User: The target is a hydrogenase maturation protease from the Parcubacteria group.

Target sequence: MDILVFGNTVYEPDSLPLKVLPDLRRQLPGNRFLTLDPNEEWDISGDLIVIDTVINLSEPTIFKSLNAFQTSPRCSTHDFDALAQLRLLDKLGRIGRVTVIGLPPQMSEAAASDFIATVLAEL

Starting nanobody, numbered sequentially along the chain: QVQLQESGGGLVQPGGSLRLSCAASGSGSRIYVMGWYRQAPGKQREQVATIPATGRIDYADSVKGRFTISRDNAKNTVYLQMNSLKPEDTAVYYCNAKSYRLYEPATSSWGQGTQVTVSS

Co-folded model of the target and the binder:
């Protein structure tokens, strides 16, 4: 299962998923963690996991679908182009179920890494 | 909701040792981090040690080399081995667990606390 890690290293609140990525790769070497540029062609298919920062969350939260993530009153649009790419791939029938691991931007790197690793072991 | 039961506190002389235990119970929630915090009279609660389900153990600088946190995943129990105890370690020690349920915000649960007193 491909795991898409969204974020922007320049904008600090949007950088948390990218900051924890090296630790996640070390802990979970059997998982395929991808950082994809929205302006490039994405070679992904099937069911996906997305890790993203959600600006209005107070606690980490798992969203069951792309629609649940996008319609949440607390969802961020910082990765708007990446979400638009996923919607397109979904309309084209190229991806299946999307599960989103949403992180509050103020969450510590250690806590975020722990949460993500535990969730990924259960999915 | 996760429920936590602490044990193992008591009175000990300086240089002595104690082992704290914290058993977690409850259905439907998955624990991703457990840890120990302490609160001395007139002070704020501070982190002592945390142990995630996977990944790195973290210790407060004041206890490094003296305290060891460990976890028994089969029993959902975390332990704090406290060696070379000092009077400044006197506090109420609280167990903490961070947990989640799918599609709900994660939560934090606390035990009732267990008193540790280090005195001659």
């Amino acid at each position: 299962m491909d795991i898409l890690v969204f974020g922007n290293t320049v904008y600090e609140p949007d950088s948390l998923p990218l900051k924890v990525l090296p630790d996640l790769r070390r802990q979970l070497p059997g998982n395929r963690f991808l950082t994809l540029d929205p302006n490039e062609e994405w070679d992904i298919s099937g069911d996906l996991i997305v890790i993203d920062t959600v600006i209005n969350l107070s606690e980490p939260t798992i969203f069951k679908s792309l629609n649940a993530f996008q319609t949440s009153p607390r969802c961020s649009t910082h990765d708007f182009d990446a979400l638009a790419q996923l919607r397109l791939l979904d309309k084209l029938g190229r991806i299946g179920r999307v599960t989103v691991i949403g992180l509050p931007p103020q969450m510590s790197e250690a806590a975020a890494s722990d949460f993500i690793a535990t969730v990924l072991a259960e999915l | 909701q996760v429920q936590l039961q602490e044990s193992g506190g008591g009175l000990v002389q300086p240089g002595g040792s104690l082992r704290l235990s914290c058993a977690a119970s409850g259905s439907g929630s998955r624990i991703y981090v457990m840890g120990w915090y302490r609160q001395a009279p007139g002070k704020q609660r501070e982190q002592v040690a945390t142990i995630p389900a996977t990944g790195r153990i973290d210790y407060a600088d004041s206890v490094k080399g003296r305290f060891t946190i460990s976890r028994d995943n089969a029993k959902n129990t975390v332990y704090l081995q406290m060696n070379s105890l000092k009077p400044e370690d006197t506090a109420v020690y609280y167990c903490n667990a961070k947990s989640y349920r799918l599609y709900e915000p994660a939560t934090s649960s606390w035990g009732q606390g267990t008193q540790v007193t280090v005195s001659s």

All structures and binding effects here are computed estimates that await experimental confirmation.

True or false: relative to the starting design, the nanobody mutation Y32→N would favor binding.

Expert: False; it is predicted to disfavor binding. In CDR1, Y32 rests against D114, F115 and T118 on a target helix. The variant has no reliable pose, but asparagine is probably too small and polar to replace the aromatic ring. Y32 stays.

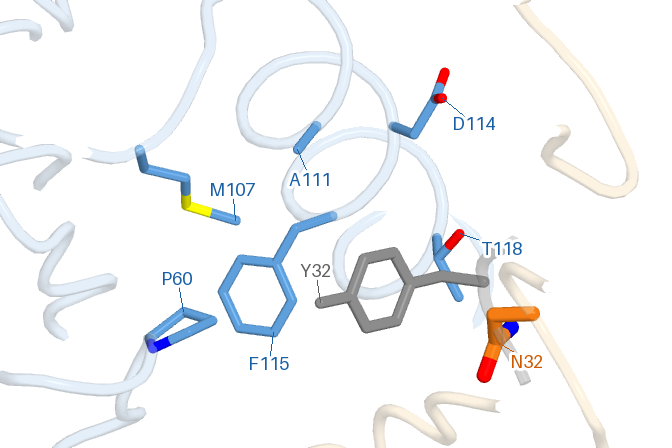
Y32→N near target D114, F115 and T118, with the old side chain gray, the new one orange and target residues blue. Only one of the repeated predictions is pictured each time, with dashes for its possible hydrogen bonds; the text goes by what most predictions agree on, which may be fewer bonds.

User: Is R30→D an upgrade over the starting design?

Expert: No, it's a predicted downgrade. R30, also in CDR1, lies against target E122 and forms a salt bridge with it. Aspartate cannot be placed with confidence, though a negative charge facing that glutamate would plausibly be repelled. The starting design stands.

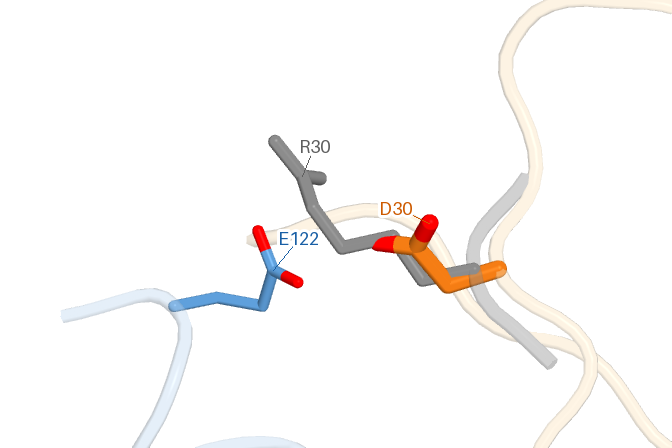
R30→D with target E122.

User: Does L102→V bring about stronger binding?

Expert: No, predicted binding weakens. L102 in CDR3 makes a hydrophobic contact with target I62. Valine is shorter and branches closer to the backbone, but its placement is uncertain, so the contacts don't establish a cause. Leucine is retained.

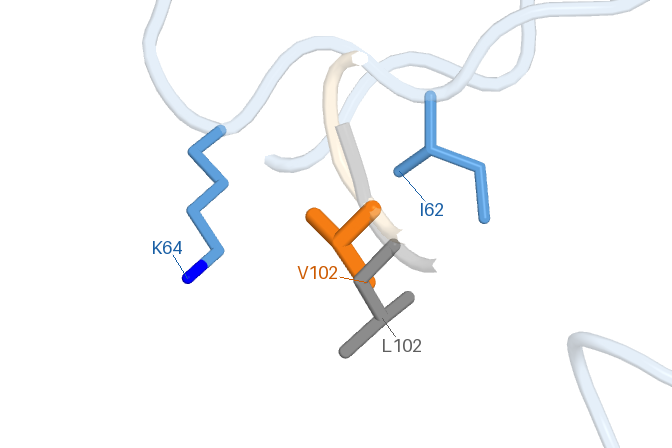
L102→V with target I62 and K64.

User: Does Y103→E help or hurt?

Expert: It helps, by the prediction. This CDR3 tyrosine lies against target I62, F63 and K64, where a strand runs into a loop. Glutamate still touches F63 and K64 and hydrogen-bonds to the K64 backbone, while its own backbone pairs with that of I62. Binder A53 also gains contact with target T118, and binder L102 with target K64. The new hydrogen bonds may seat CDR3 better along the strand. This variant becomes the best design so far.

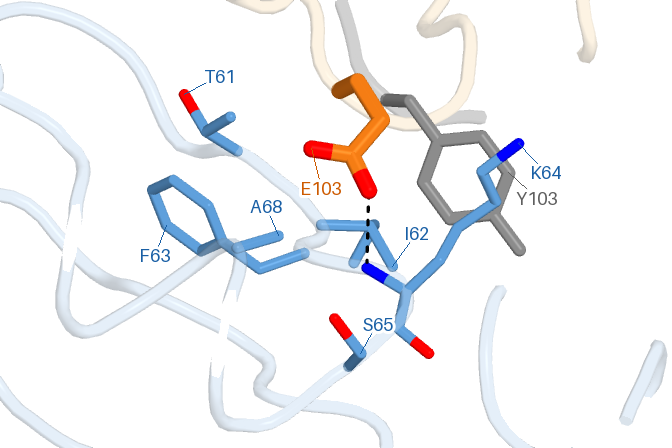
Y103→E with target I62, F63 and K64.

User: Is L102→P likely to make that design stickier?

Expert: No, predicted binding is about unchanged. Leucine now touches target I62 and K64, whereas proline keeps only K64. Its contact with I62 therefore seems dispensable in this design. With nothing gained, L102 stays.

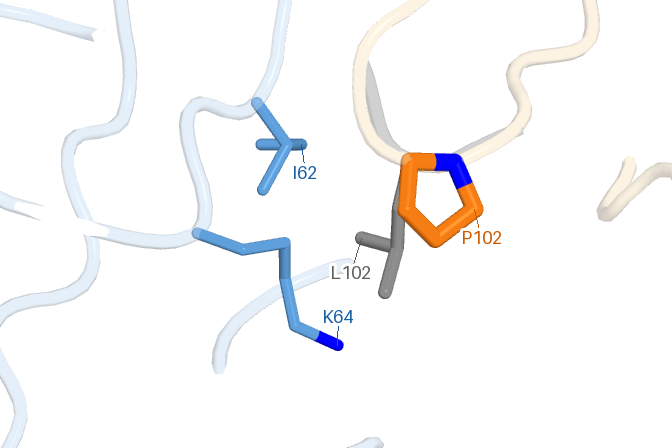
L102→P with target I62 and K64.

User: Would P105→S tighten or loosen the grip on the target?

Expert: It is expected to loosen it greatly. P105 in CDR3 only grazes target E59, P60 and T61, and the serine variant has no dependable pose. Such faint contacts don't explain so large a loss. Proline remains.

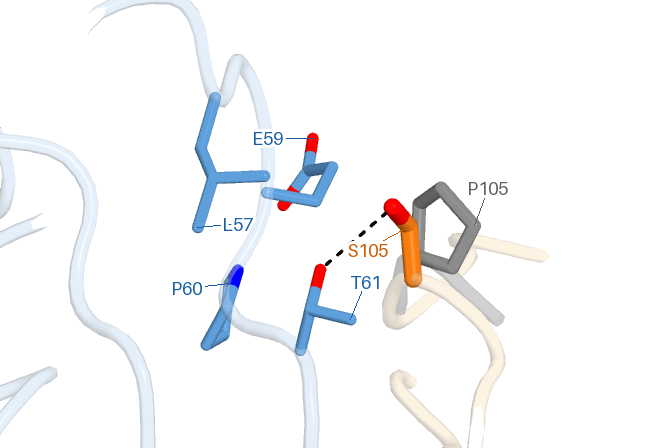
P105→S with target E59, P60 and T61.

User: True or false: relative to the best design so far, A106→L would favor binding.

Expert: False; it is predicted to disfavor binding strongly. A106 in CDR3 nestles against target P60, and their backbones share a hydrogen bond. Leucine's position is unresolved, but such a close approach may leave no room for its bulk. A106 is kept.

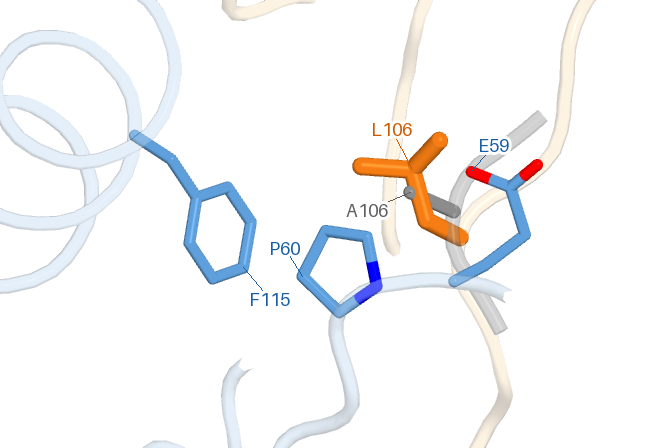
A106→L with target E59, P60 and F115.

User: Is R30→I an upgrade for binding?

Expert: Yes, it's a computed upgrade. Isoleucine gives up the salt bridge to target E122 but still leans on that residue. Together with the aspartate result, this suggests that the site needs no positive charge and suits a nonpolar side chain, perhaps lying along the glutamate's carbon atoms. I30 joins E103 in the best design so far.

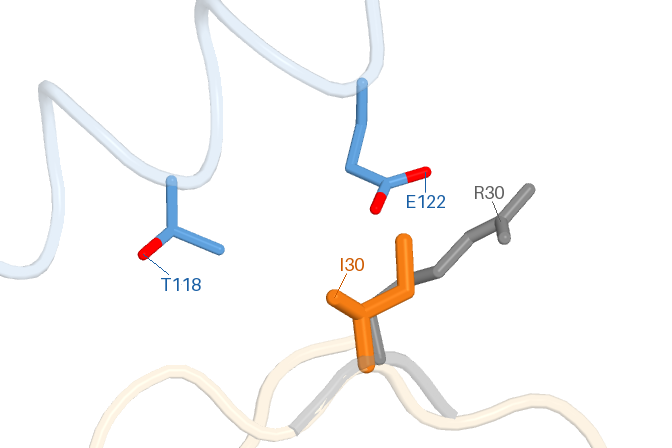
R30→I with target T118 and E122.

User: Does Y100→Q bring about stronger binding?

Expert: No, modelled binding weakens sharply. Y100 in CDR3 covers target I62, F115 and V119, a hydrophobic patch spanning strand and helix. No trustworthy pose emerges for glutamine, which presumably lacks the broad nonpolar face this patch calls for. Y100 stays.

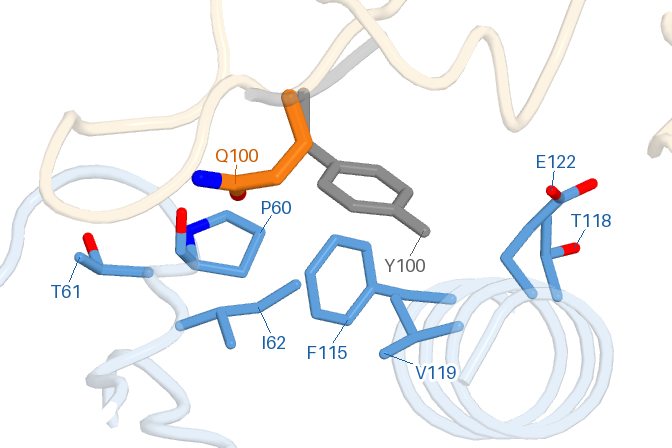
Y100→Q with target I62, F115 and V119.

User: Does E104→Y help or hurt?

Expert: Neither, in the prediction. Glutamate and tyrosine at this CDR3 position both merely brush target P60 and T61, which may be why trading a charge for a ring matters little. The mutation is not carried forward.

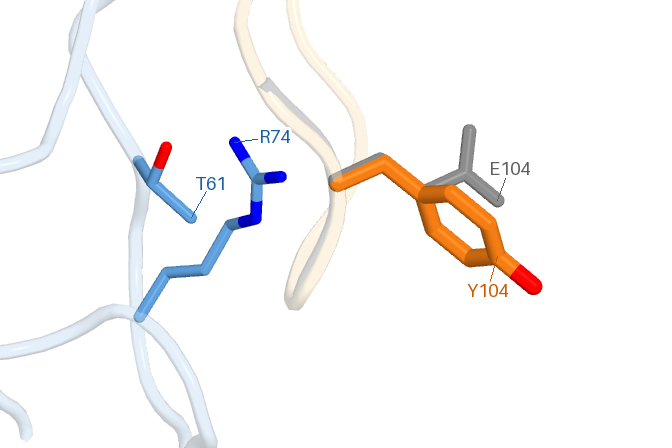
E104→Y with target T61 and R74.

User: Is P105→E likely to make the binder stickier?

Expert: No, binding is expected to stay about the same. In place of proline's glancing contacts, glutamate reaches target L57 and hydrogen-bonds to the backbone of target S58. These gains may offset the loss of proline's rigidity in a way serine cannot. P105 is retained.

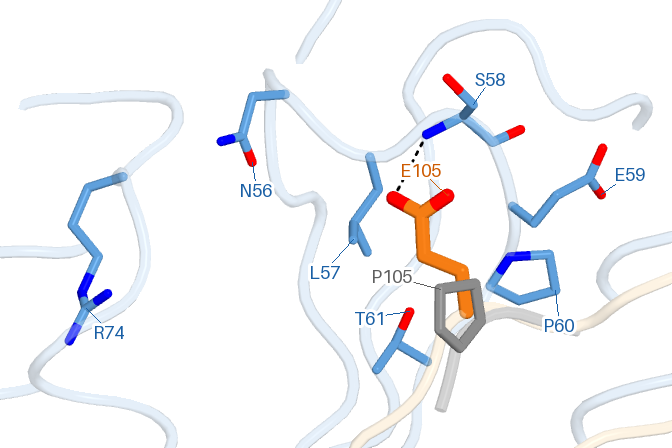
P105→E with target L57, S58, E59 and P60.

User: Would E103→F tighten or loosen the grip?

Expert: Loosen it considerably, according to the prediction. Binder E103 makes hydrogen bonds to the backbone at target I62 and K64, while phenylalanine yields no convincing bound arrangement. Both glutamate and the original tyrosine have a polar tip, so a wholly nonpolar ring may be a poor match beside these backbone groups. E103 stays.

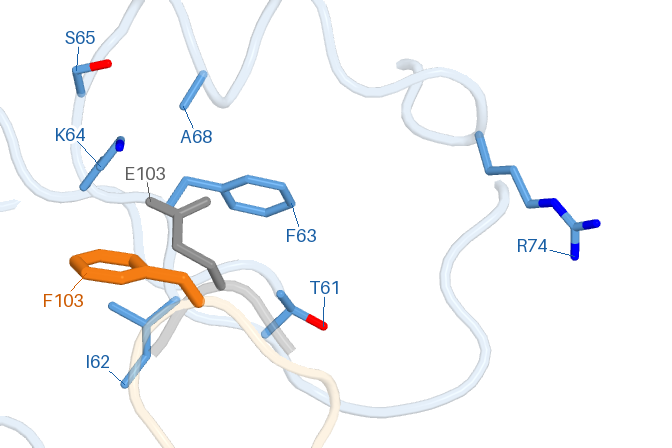
E103→F with target I62, F63 and K64.

User: True or false: A106→N would favor binding.

Expert: False; computed binding is far worse. Alanine's snug contact and backbone hydrogen bond with target P60 give way to an uncertain pose. Since polar asparagine and nonpolar leucine both fare badly, size is the likelier problem. Alanine remains.

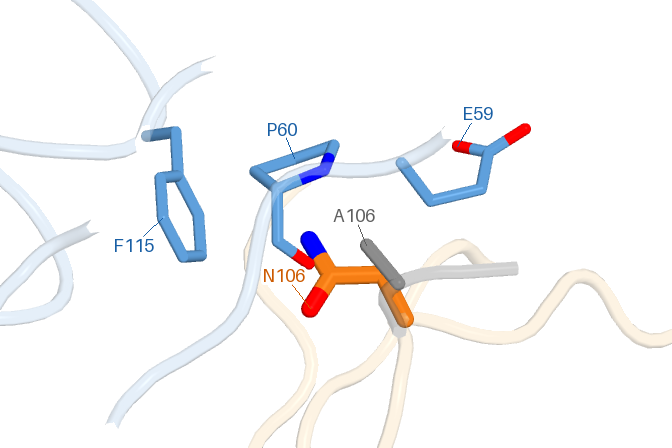
A106→N with target E59, P60 and F115.

User: Is P105→K an upgrade over the best design so far?

Expert: No, it's a large predicted downgrade. Proline skims target E59, P60 and T61, and lysine cannot be reliably positioned. Like serine, it may relax the loop without making glutamate's compensating contacts, though that is only an inference. P105 is kept.

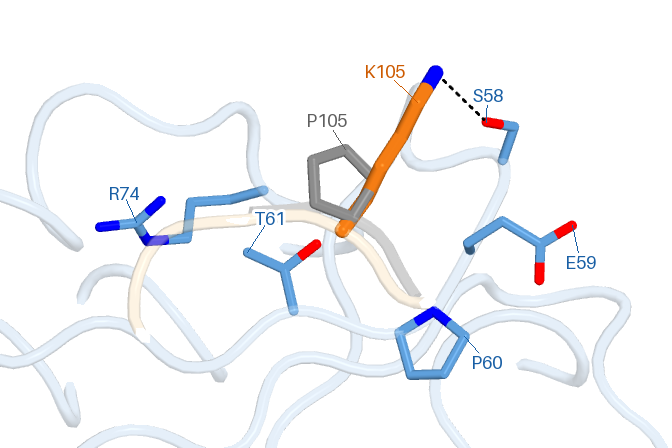
P105→K with target E59, P60, T61 and R74.

User: Does P52→A bring about stronger binding?

Expert: Yes, much stronger binding is predicted. At this CDR2 position, proline and alanine both touch target D114. The difference appears nearby, where binder R56 gains a salt bridge to D114. Removing the proline ring may let CDR2 adjust and bring those charges together. A52 is carried forward with I30 and E103.

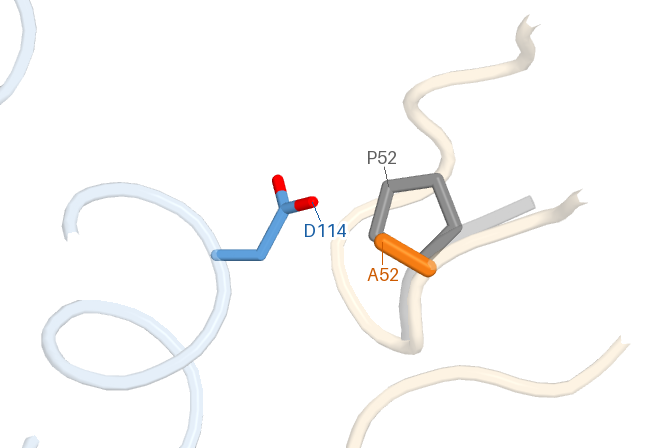
P52→A with target D114.

User: Does L102→I help or hurt?

Expert: Neither; modelled binding is about level. Isoleucine matches leucine in size and hydrophobic character, and it preserves the contacts with target I62 and K64. L102 stays.

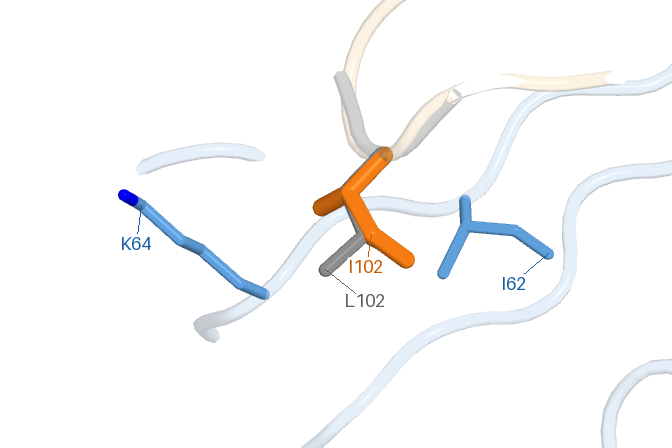
L102→I with target I62 and K64.

User: Is L102→A likely to make the binder stickier?

Expert: No, predicted binding is much the same, so leucine is retained. Like proline, alanine loses target I62 and keeps K64, suggesting that bulk matters little here. That leaves valine's loss unexplained, although it occurs in the starting design, before Y103→E.

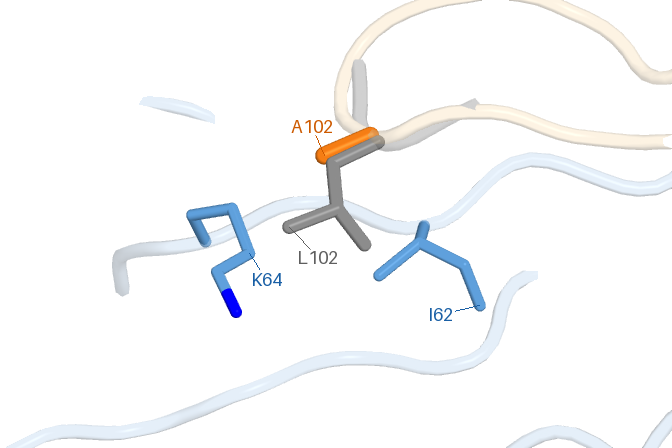
L102→A with target I62 and K64.

User: Which design is best overall?

Expert: The one combining R30→I, P52→A and Y103→E. It is predicted to bind far better than the starting nanobody, and its interface is modelled with confidence.

Final sequence: QVQLQESGGGLVQPGGSLRLSCAASGSGSIIYVMGWYRQAPGKQREQVATIAATGRIDYADSVKGRFTISRDNAKNTVYLQMNSLKPEDTAVYYCNAKSYRLEEPATSSWGQGTQVTVSS

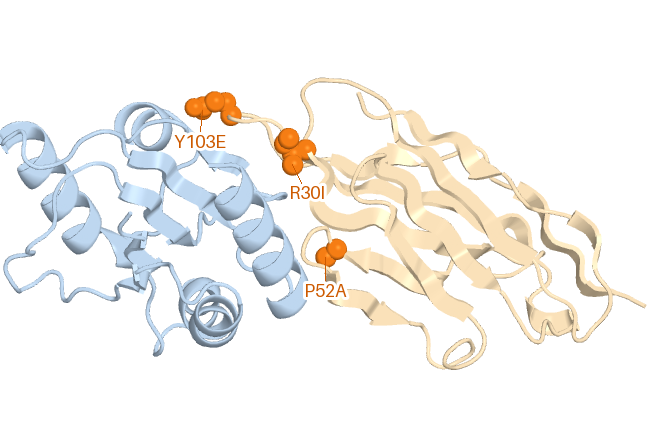
The whole final complex, with the target pale blue, the binder pale orange and the side chains from R30→I, P52→A and Y103→E as orange spheres.

User: What does this target want from a binder?

Expert: The predictions favor a CDR3 that follows the target's backbone from P60 to K64, with glutamate at binder position 103 for hydrogen bonding and a small alanine at 106 for close approach. They also favor aromatic rings on the neighboring surface: binder Y100 over target I62, F115 and V119, and binder Y32 against target F115 and T118. Along that helix, they prefer nonpolar isoleucine at binder position 30 beside target E122, and alanine at 52, which appears to let binder R56 pair with target D114.

Elsewhere in the binder, position 102 accepts leucine, isoleucine, alanine or proline in designs carrying E103, 104 accepts glutamate or tyrosine, and 105 accepts proline or glutamate. The predictions argue against aspartate at 30, smaller polar replacements for the tyrosines at 32 and 100, valine at 102 in the starting design, phenylalanine at 103, serine or lysine at 105, and added bulk at 106.